Engineer: What is the target?

Analyst: It is uL23, a large ribosomal subunit protein from Treponema pallidum.

Engineer: Our binder is a nanobody, and both chains are numbered sequentially.

The target sequence: MEHTDVVIAPVLTEKSNALRQQGKYVFRVAARATKIQIKQAVTQLFGVTVRRCTVMNVFGKKRRVRHRTGRTSGWKKAIVHVAAGQSIGVLERA

The starting nanobody: DVQLVESGGGLVQPGGSLRLSCAASESILSIYLLAWYRQGPGEQRELVAVITKKGIAEYADSVKGRFTISRDNAKNMVYLLMSNLRPEDTAVYYCNRNRYSPWGQGTQVTVSS

The predicted pose of the binder on its target:
Amino acid sequence: MEHTDVVIAPVLTEKSNALRQQGKYVFRVAARATKIQIKQAVTQLFGVTVRRCTVMNVFGKKRRVRHRTGRTSGWKKAIVHVAAGQSIGVLERA
Amino acid sequence: DVQLVESGGGLVQPGGSLRLSCAASESILSIYLLAWYRQGPGEQRELVAVITKKGIAEYADSVKGRFTISRDNAKNMVYLLMSNLRPEDTAVYYCNRNRYSPWGQGTQVTVSS
């Protein structure tokens, strides 16, 4: 799995913006991605040292389709904490 | 070093549209993330939109649904299509790959009646 297949896109919400001030960066990642794959991908794509990676699933919304309850597709989120003194500069305020 | 030059700014009425361009001095094919930023009067530069190497775009909440970022790797161009412009969108707009990379002069967008 290529690094660009592992890390799909950054998350740019107000909550994620606050985390970036703490050296923590939020990404949408591949559903099959492991913590190891995500750390390696972030390291290679951005040239940073990753201290910690937390993954979580974001469940889809419930939908009623005909006489059944279903869900829209979910996605996988990773919070990546980079080493002190490092940053992912493209995502930072100048 | 890739140099990025912004253009396409101007004076526009509220509700109007503008398309900003960012020309790169070299190939952008290998650059994973390219981004547009803006800096309003007396404000810090803020991230507006990013686009991945594979063309996946993400936006700040303040512009989502109104702005569209795109990249043309063959022409080494990044674009920001701004629609339904508001006075609070008034700023100097910059494109860059990294806050540590040299900033261009930016392009002024002024939204005023």
């Amino acid at each position: 799995m290529e690094h660009t297949d592992v890390v799909i896109a950054p998350v740019l919400t107000e909550k994620s913006n606050a985390l970036r001030q703490q050296g923590k960066y939020v990404f949408r990642v591949a559903a099959r991605a492991t913590k190891i794959q995500i750390k390696q991908a972030v390291t290679q794509l951005f040239g940073v040292t990753v201290r910690r990676c937390t993954v979580m699933n974001v469940f889809g919304k419930k939908r009623r389709v005909r006489h059944r309850t279903g869900r829209t597709s979910g996605w996988k989120k990773a919070i990546v904490h980079v080493a002190a003194g490092q940053s992912i500069g493209v995502l930072e305020r100048a | 070093d890739v140099q990025l030059v912004e253009s396409g700014g101007g004076l526009v009425q509220p509700g109007g549209s503008l398309r900003l361009s960012c020309a790169a001095s070299e190939s952008i094919l290998s650059i994973y993330l390219l981004a547009w930023y803006r800096q309003g009067p007396g404000e810090q530069r803020e991230l507006v939109a990013v686009i991945t190497k594979k063309g996946i775009a993400e936006y700040a909440d303040s512009v989502k649904g109104r702005f569209t970022i795109s990249r043309d790797n063959a022409k080494n161009m990044v674009y920001l299509l701004m629609s339904n412009l508001r006075p609070e969108d008034t700023a100097v707009y910059y494109c860059n790959r990294n806050r540590y990379s040299p900033w261009g002069q930016g392009t002024q967008v002024t939204v005023s009646s």

Where is the site?

Analyst: It spans the target's Thr4 to Glu14, Arg28, Leu45, Phe46 and the tail from Ser87 to Ala94. All structures and binding changes here are computed, not measured.

Engineer: Taking that nanobody as the working design, what does Y32N/V50P do?

Analyst: Predicted binding is greatly reduced. In CDR1, Tyr32 rests against the target's Thr4, Leu45 and Phe46 and hydrogen-bonds to the Val7 backbone, whereas asparagine reaches only Leu45. Proline at CDR2 position 50 retains valine's contacts with target Pro10 and Leu12, so the missing ring is the likelier cause.

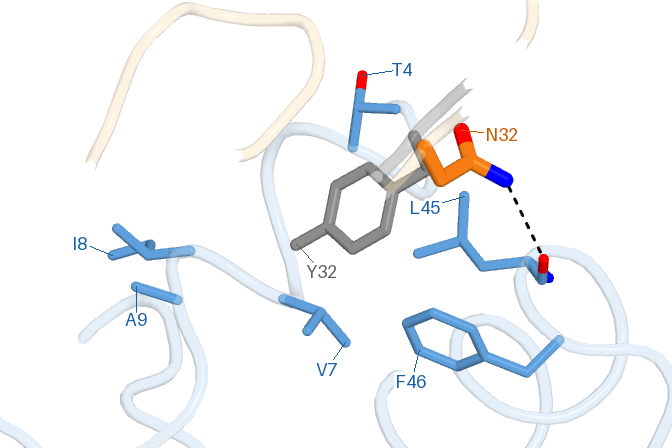
Y32N near target Thr4, Val7, Leu45 and Phe46, with the old side chain gray, the new orange and the target blue. In every panel, a dashed line is a polar contact in that particular model; some don't hold up in repeat predictions, and the text doesn't count them.

Engineer: And L33R/R99T?

Analyst: Predicted affinity decreases sharply, and no reliable complex emerges. Leu33 in CDR1 sits against target Pro10, Phe46 and Val90, a nonpolar patch that probably suits arginine poorly. CDR3's Arg99, which lies along target Gly89 and Glu92, changes too, so the blame is uncertain.

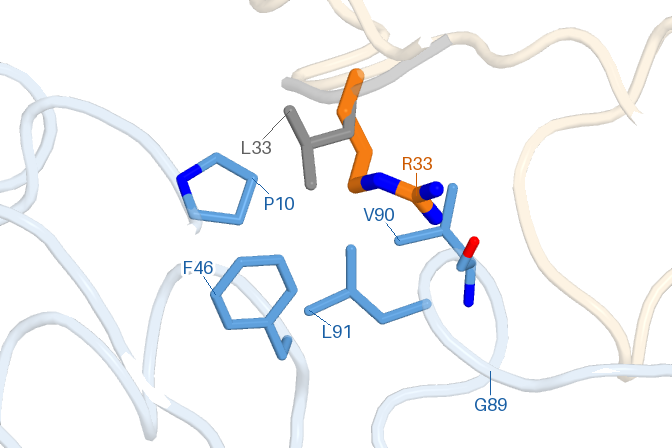
L33R, overlaid on the working design's pose, near target Pro10, Phe46 and Val90.

Engineer: What about Y59T/N96G?

Analyst: Predicted binding is essentially unchanged, and the working design stays. Either residue at CDR2 position 59 only grazes target Leu12, and CDR3 position 96 makes no lasting contact. Neighboring contacts shift, with no evident net benefit.

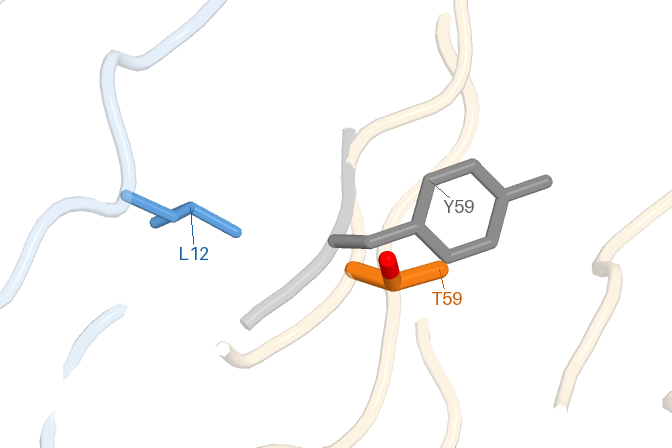
Y59T beside target Leu12.

Engineer: How does L34M/R99D fare?

Analyst: There is a large decrease in predicted affinity, with no dependable pose. Leu34 in CDR1 has no steady partner on the target. Aspartate at 99 might repel target Glu92, though methionine could also disturb the nanobody's core.

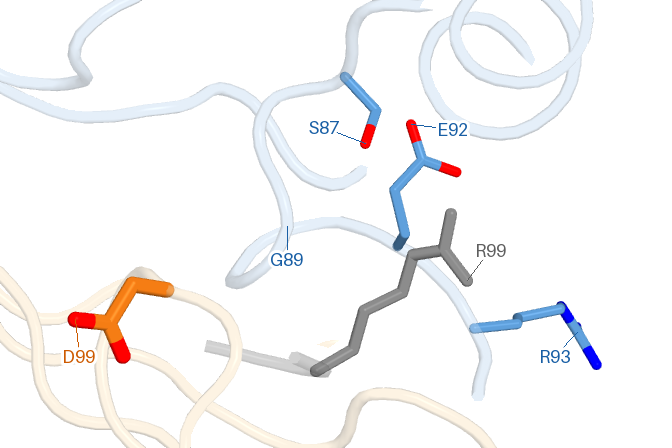
R99D, overlaid on the working design's pose, near target Gly89 and Glu92.

Engineer: Next, Y32L/I56M?

Analyst: Predicted binding is much reduced, and the placement becomes uncertain. CDR2's Ile56 only skims target Ile8, Ala9 and Arg28. Leucine at 32 is hydrophobic but lacks tyrosine's ring and hydroxyl, suggesting that hydrophobicity alone is insufficient there.

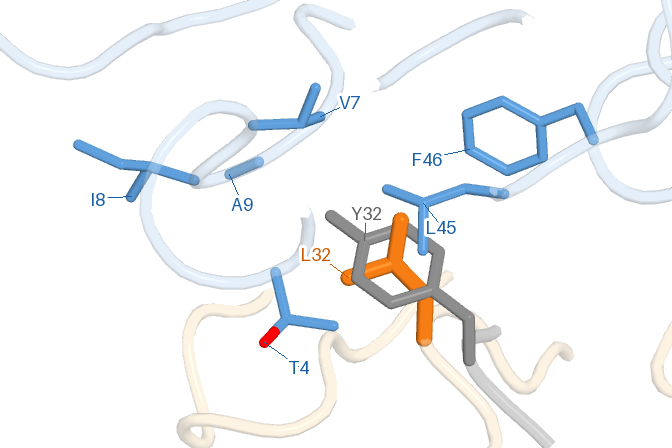
Y32L near target Thr4, Val7, Leu45 and Phe46.

Engineer: What happens with T52W/N96F?

Analyst: Predicted affinity decreases steeply, leaving no trustworthy pose. Thr52 in CDR2 fits against target Ala9, where tryptophan may be too bulky. Phenylalanine at 96 adds bulk too, so either could be responsible.

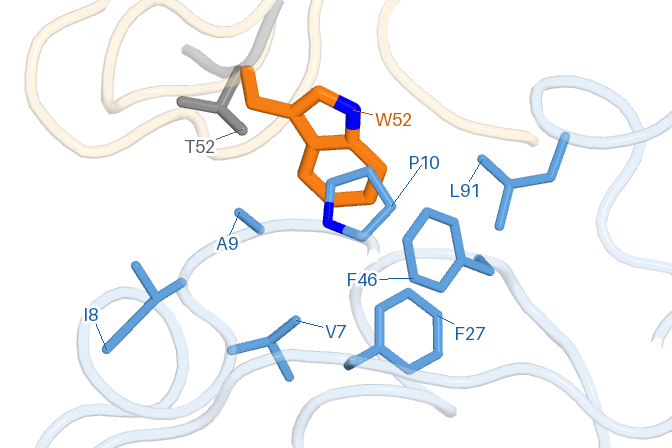
T52W near target Ile8, Ala9 and Pro10.

Engineer: And Y32S/V50S?

Analyst: This mutant's predicted binding is greatly reduced, and its position is unresolved. Small, polar serines probably cannot cover target Leu45 and Phe46 as Tyr32 does, or Pro10 and Leu12 as Val50 does.

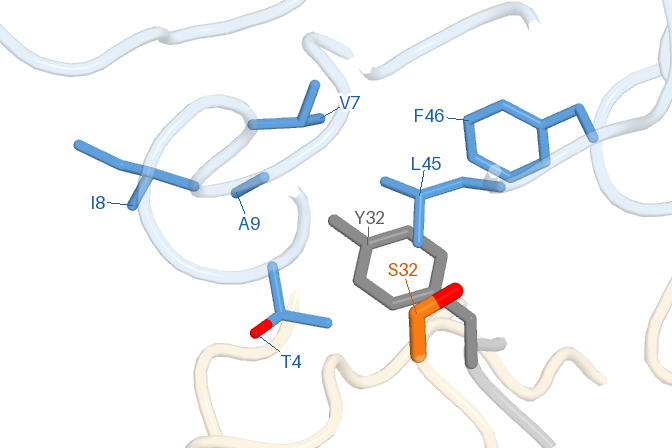
Y32S near target Thr4, Val7, Leu45 and Phe46.

Engineer: What does L33W/R99E give?

Analyst: Predicted affinity decreases. Tryptophan keeps leucine's partners and adds target Val7, Ala9, Phe27 and Leu91. However, Glu99 loses target Glu92 and only brushes Gly89 and Val90, while the binder's Val50 and Asn98 also lose contacts. Wider contact at one position does not guarantee a better interface.

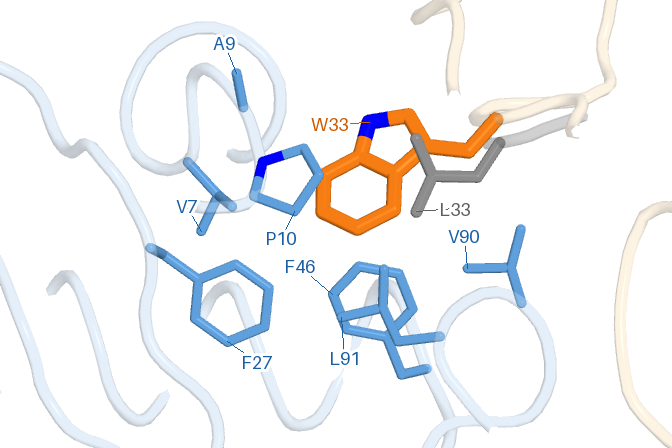
L33W among target Val7, Ala9, Pro10, Phe27, Phe46, Val90 and Leu91.

Engineer: How about N98D/R99I?

Analyst: Predicted binding is improved, and this mutant becomes the working design. In CDR3, Asp98 keeps target Gly89 and adds Val90. Ile99 retains Gly89 and Glu92, reaches Ala94 and forms a main-chain hydrogen bond with Gly89. The pair seems to seat the loop better along the target's tail.

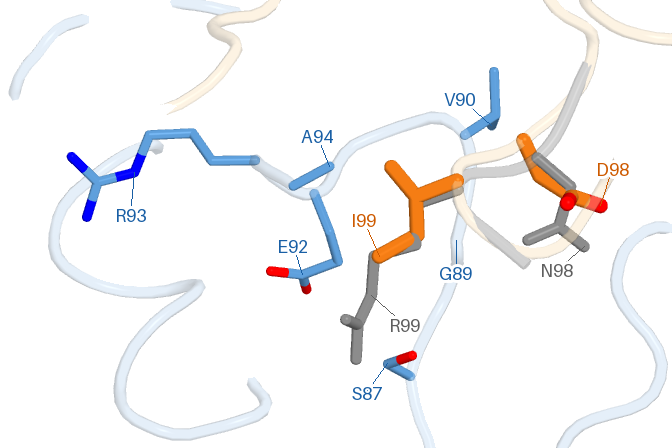
N98D/R99I near target Gly89, Val90, Glu92 and Ala94.

Engineer: From there, Y32D/V50D?

Analyst: Predicted affinity decreases heavily, and no convincing complex forms. Both substitutions put negative charge where the binder covers nonpolar target residues, including Phe46 and Leu12. Stripping water from those carboxylates is probably costly.

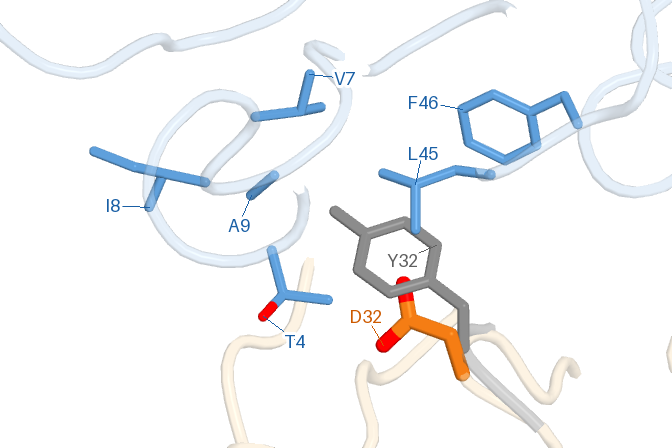
Y32D, overlaid on the working design's pose, near target Val7, Leu45 and Phe46.

Engineer: And V50Y/R97W?

Analyst: Predicted binding is severely reduced, without a reliable pose. Tyrosine may crowd target Pro10 and Leu12, where valine fits. Arg97 in CDR3 only grazes target Val90, but a large ring there could also interfere.

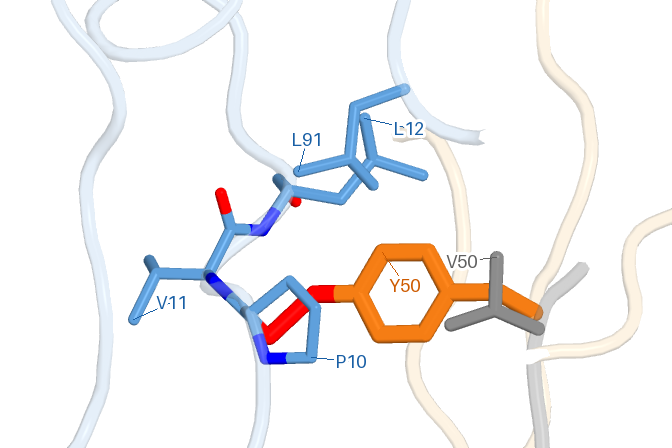
V50Y near target Pro10, Leu12 and Leu91.

Engineer: What about Y32T/I56L?

Analyst: Predicted affinity decreases. Threonine still touches target Leu45 and Phe46 but gives up Thr4 and the hydrogen bond to Val7. Position 56 stays peripheral, skimming only target Ile8, so tyrosine's lost reach is the more plausible explanation.

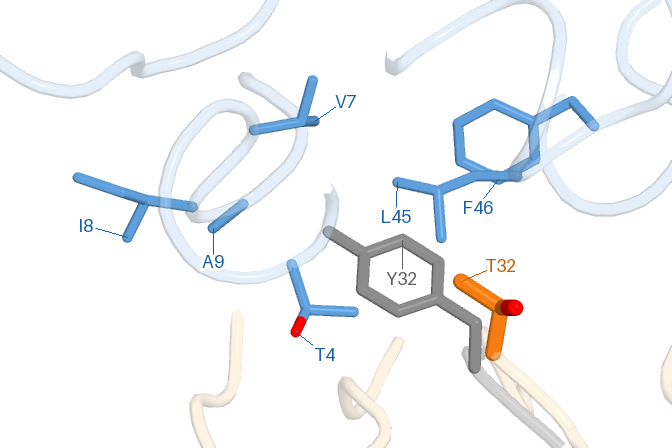
Y32T near target Thr4, Val7, Leu45 and Phe46.

Engineer: How does L33A/I99V compare?

Analyst: Predicted binding is reduced by a wide margin. Val99 preserves isoleucine's contacts, including the backbone hydrogen bond. Ala33 keeps target Val90 but no longer reaches Pro10 or Phe46, which points to an underfilled hydrophobic patch.

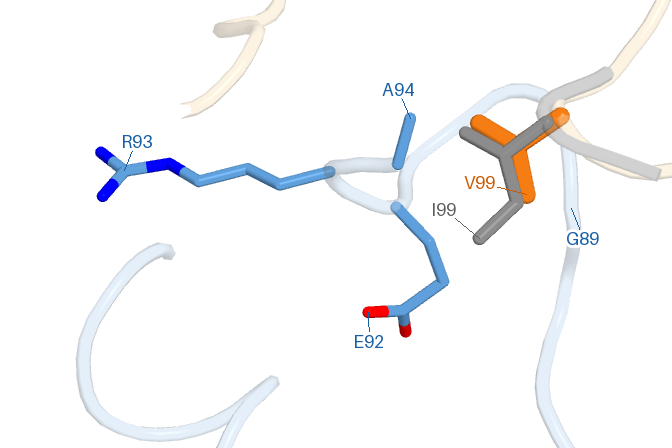
I99V near target Gly89, Glu92 and Ala94.

Engineer: And K54G/E58D, in CDR2?

Analyst: Predicted affinity decreases. Glycine removes Lys54's salt bridge to target Asp5 and its contact with Thr4. Aspartate keeps Glu58's charge but is shorter, and loses target Ala9 and the salt bridge to Arg28. Its new hydrogen bond to the Leu12 backbone apparently cannot offset these losses.

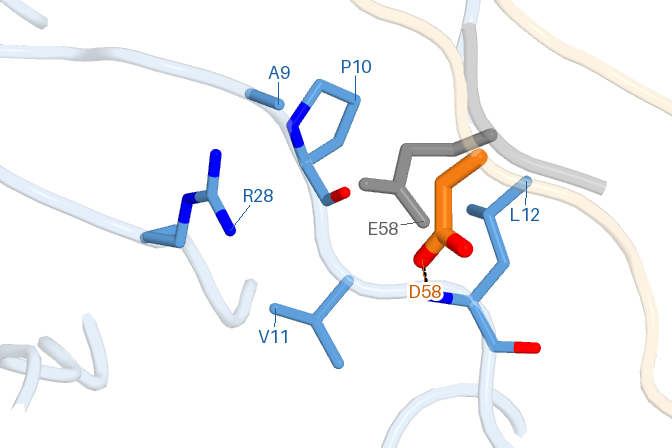
E58D near target Ala9, Leu12 and Arg28.

Engineer: What does D98H/I99E do?

Analyst: Predicted binding is reduced. His98 trades target Gly89 for Phe46 while keeping Val90. Glu99 makes no stable contact, and the binder's Tyr100 loses its hydrogen bond to target Ser87. As before, an acid at 99 seems ill suited to a tail carrying Glu92.

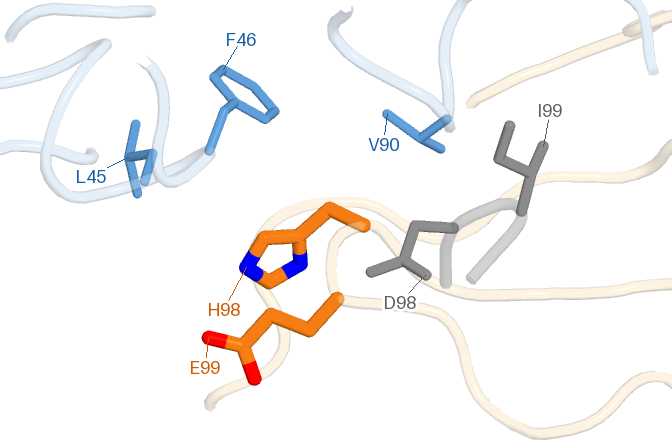
D98H/I99E, with the working design overlaid on the mutant's pose, near target Leu45, Phe46 and Val90.

Engineer: How about L29S/K53S?

Analyst: Predicted affinity increases, so both substitutions join the working design. CDR1 position 29 has no steady target contact before or after, and Ser53 in CDR2 gains only a glancing touch on target Thr4. The contacts do not explain this gain.

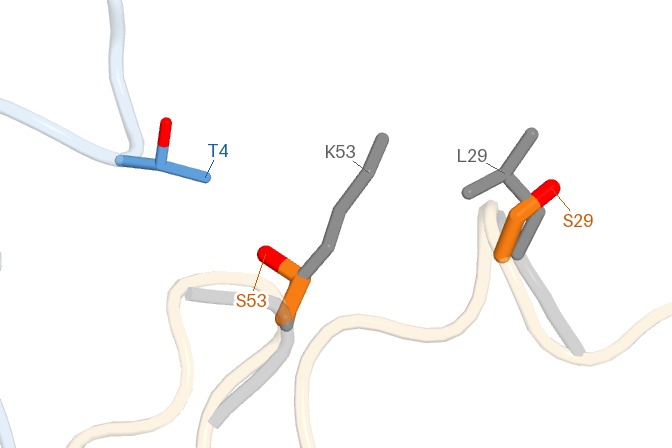
L29S/K53S, shown with target Thr4.

Engineer: And L33I/Y100R?

Analyst: Predicted binding is improved, and both are carried forward. Ile33 meets the same target Pro10, Phe46 and Val90 as leucine. In CDR3, Arg100 only brushes target Ser87 and Gly89, losing tyrosine's hydrogen bond to Ser87. Isoleucine's shape may fit better, but the contacts leave the cause open.

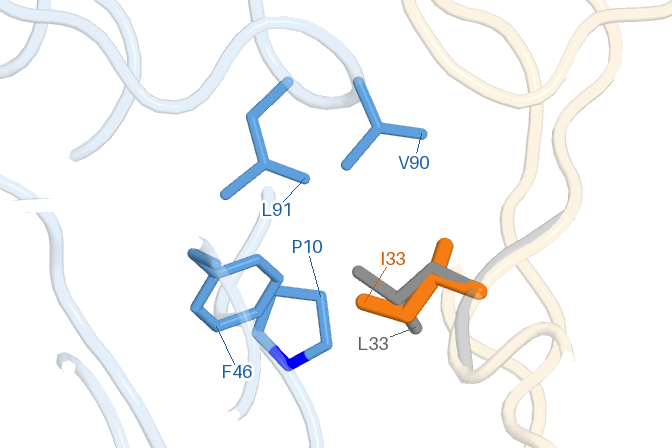
L33I near target Pro10, Phe46, Val90 and Leu91.

Engineer: Which design is best overall?

Analyst: The one carrying L29S/L33I/K53S/N98D/R99I/Y100R. Its predicted binding is greatly improved over the start, and its interface is modelled with confidence.

Its sequence: DVQLVESGGGLVQPGGSLRLSCAASESISSIYILAWYRQGPGEQRELVAVITSKGIAEYADSVKGRFTISRDNAKNMVYLLMSNLRPEDTAVYYCNRDIRSPWGQGTQVTVSS

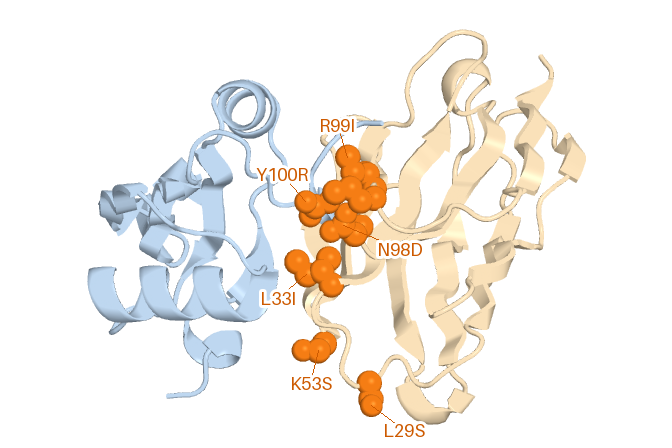
The final complex, with the target pale blue, the binder pale orange and side chains differing from the start as orange spheres.

Engineer: So what does this target want from a binder?

Analyst: Substitutions came in pairs, so individual roles are inferred. The predictions favor well-fitted hydrophobic side chains over its nonpolar surface: Tyr32 against target Leu45 and Phe46, with a hydrogen bond to Val7; isoleucine or leucine at 33 against Pro10, Phe46 and Val90; and Val50 against Pro10 and Leu12. Compact Thr52 suits target Ala9.

They also favor long, charged Lys54 and Glu58 opposite target Asp5 and Arg28, and Asp98 with Ile99 along the target's tail. The framework's Tyr37, Arg45 and Leu47 contribute contacts too, though they were never varied.

The predictions argue against replacing Tyr32, shrinking or charging position 33, putting polar residues at 50 or large rings at 50 or 52, breaking the salt bridges, and placing an acid at 99.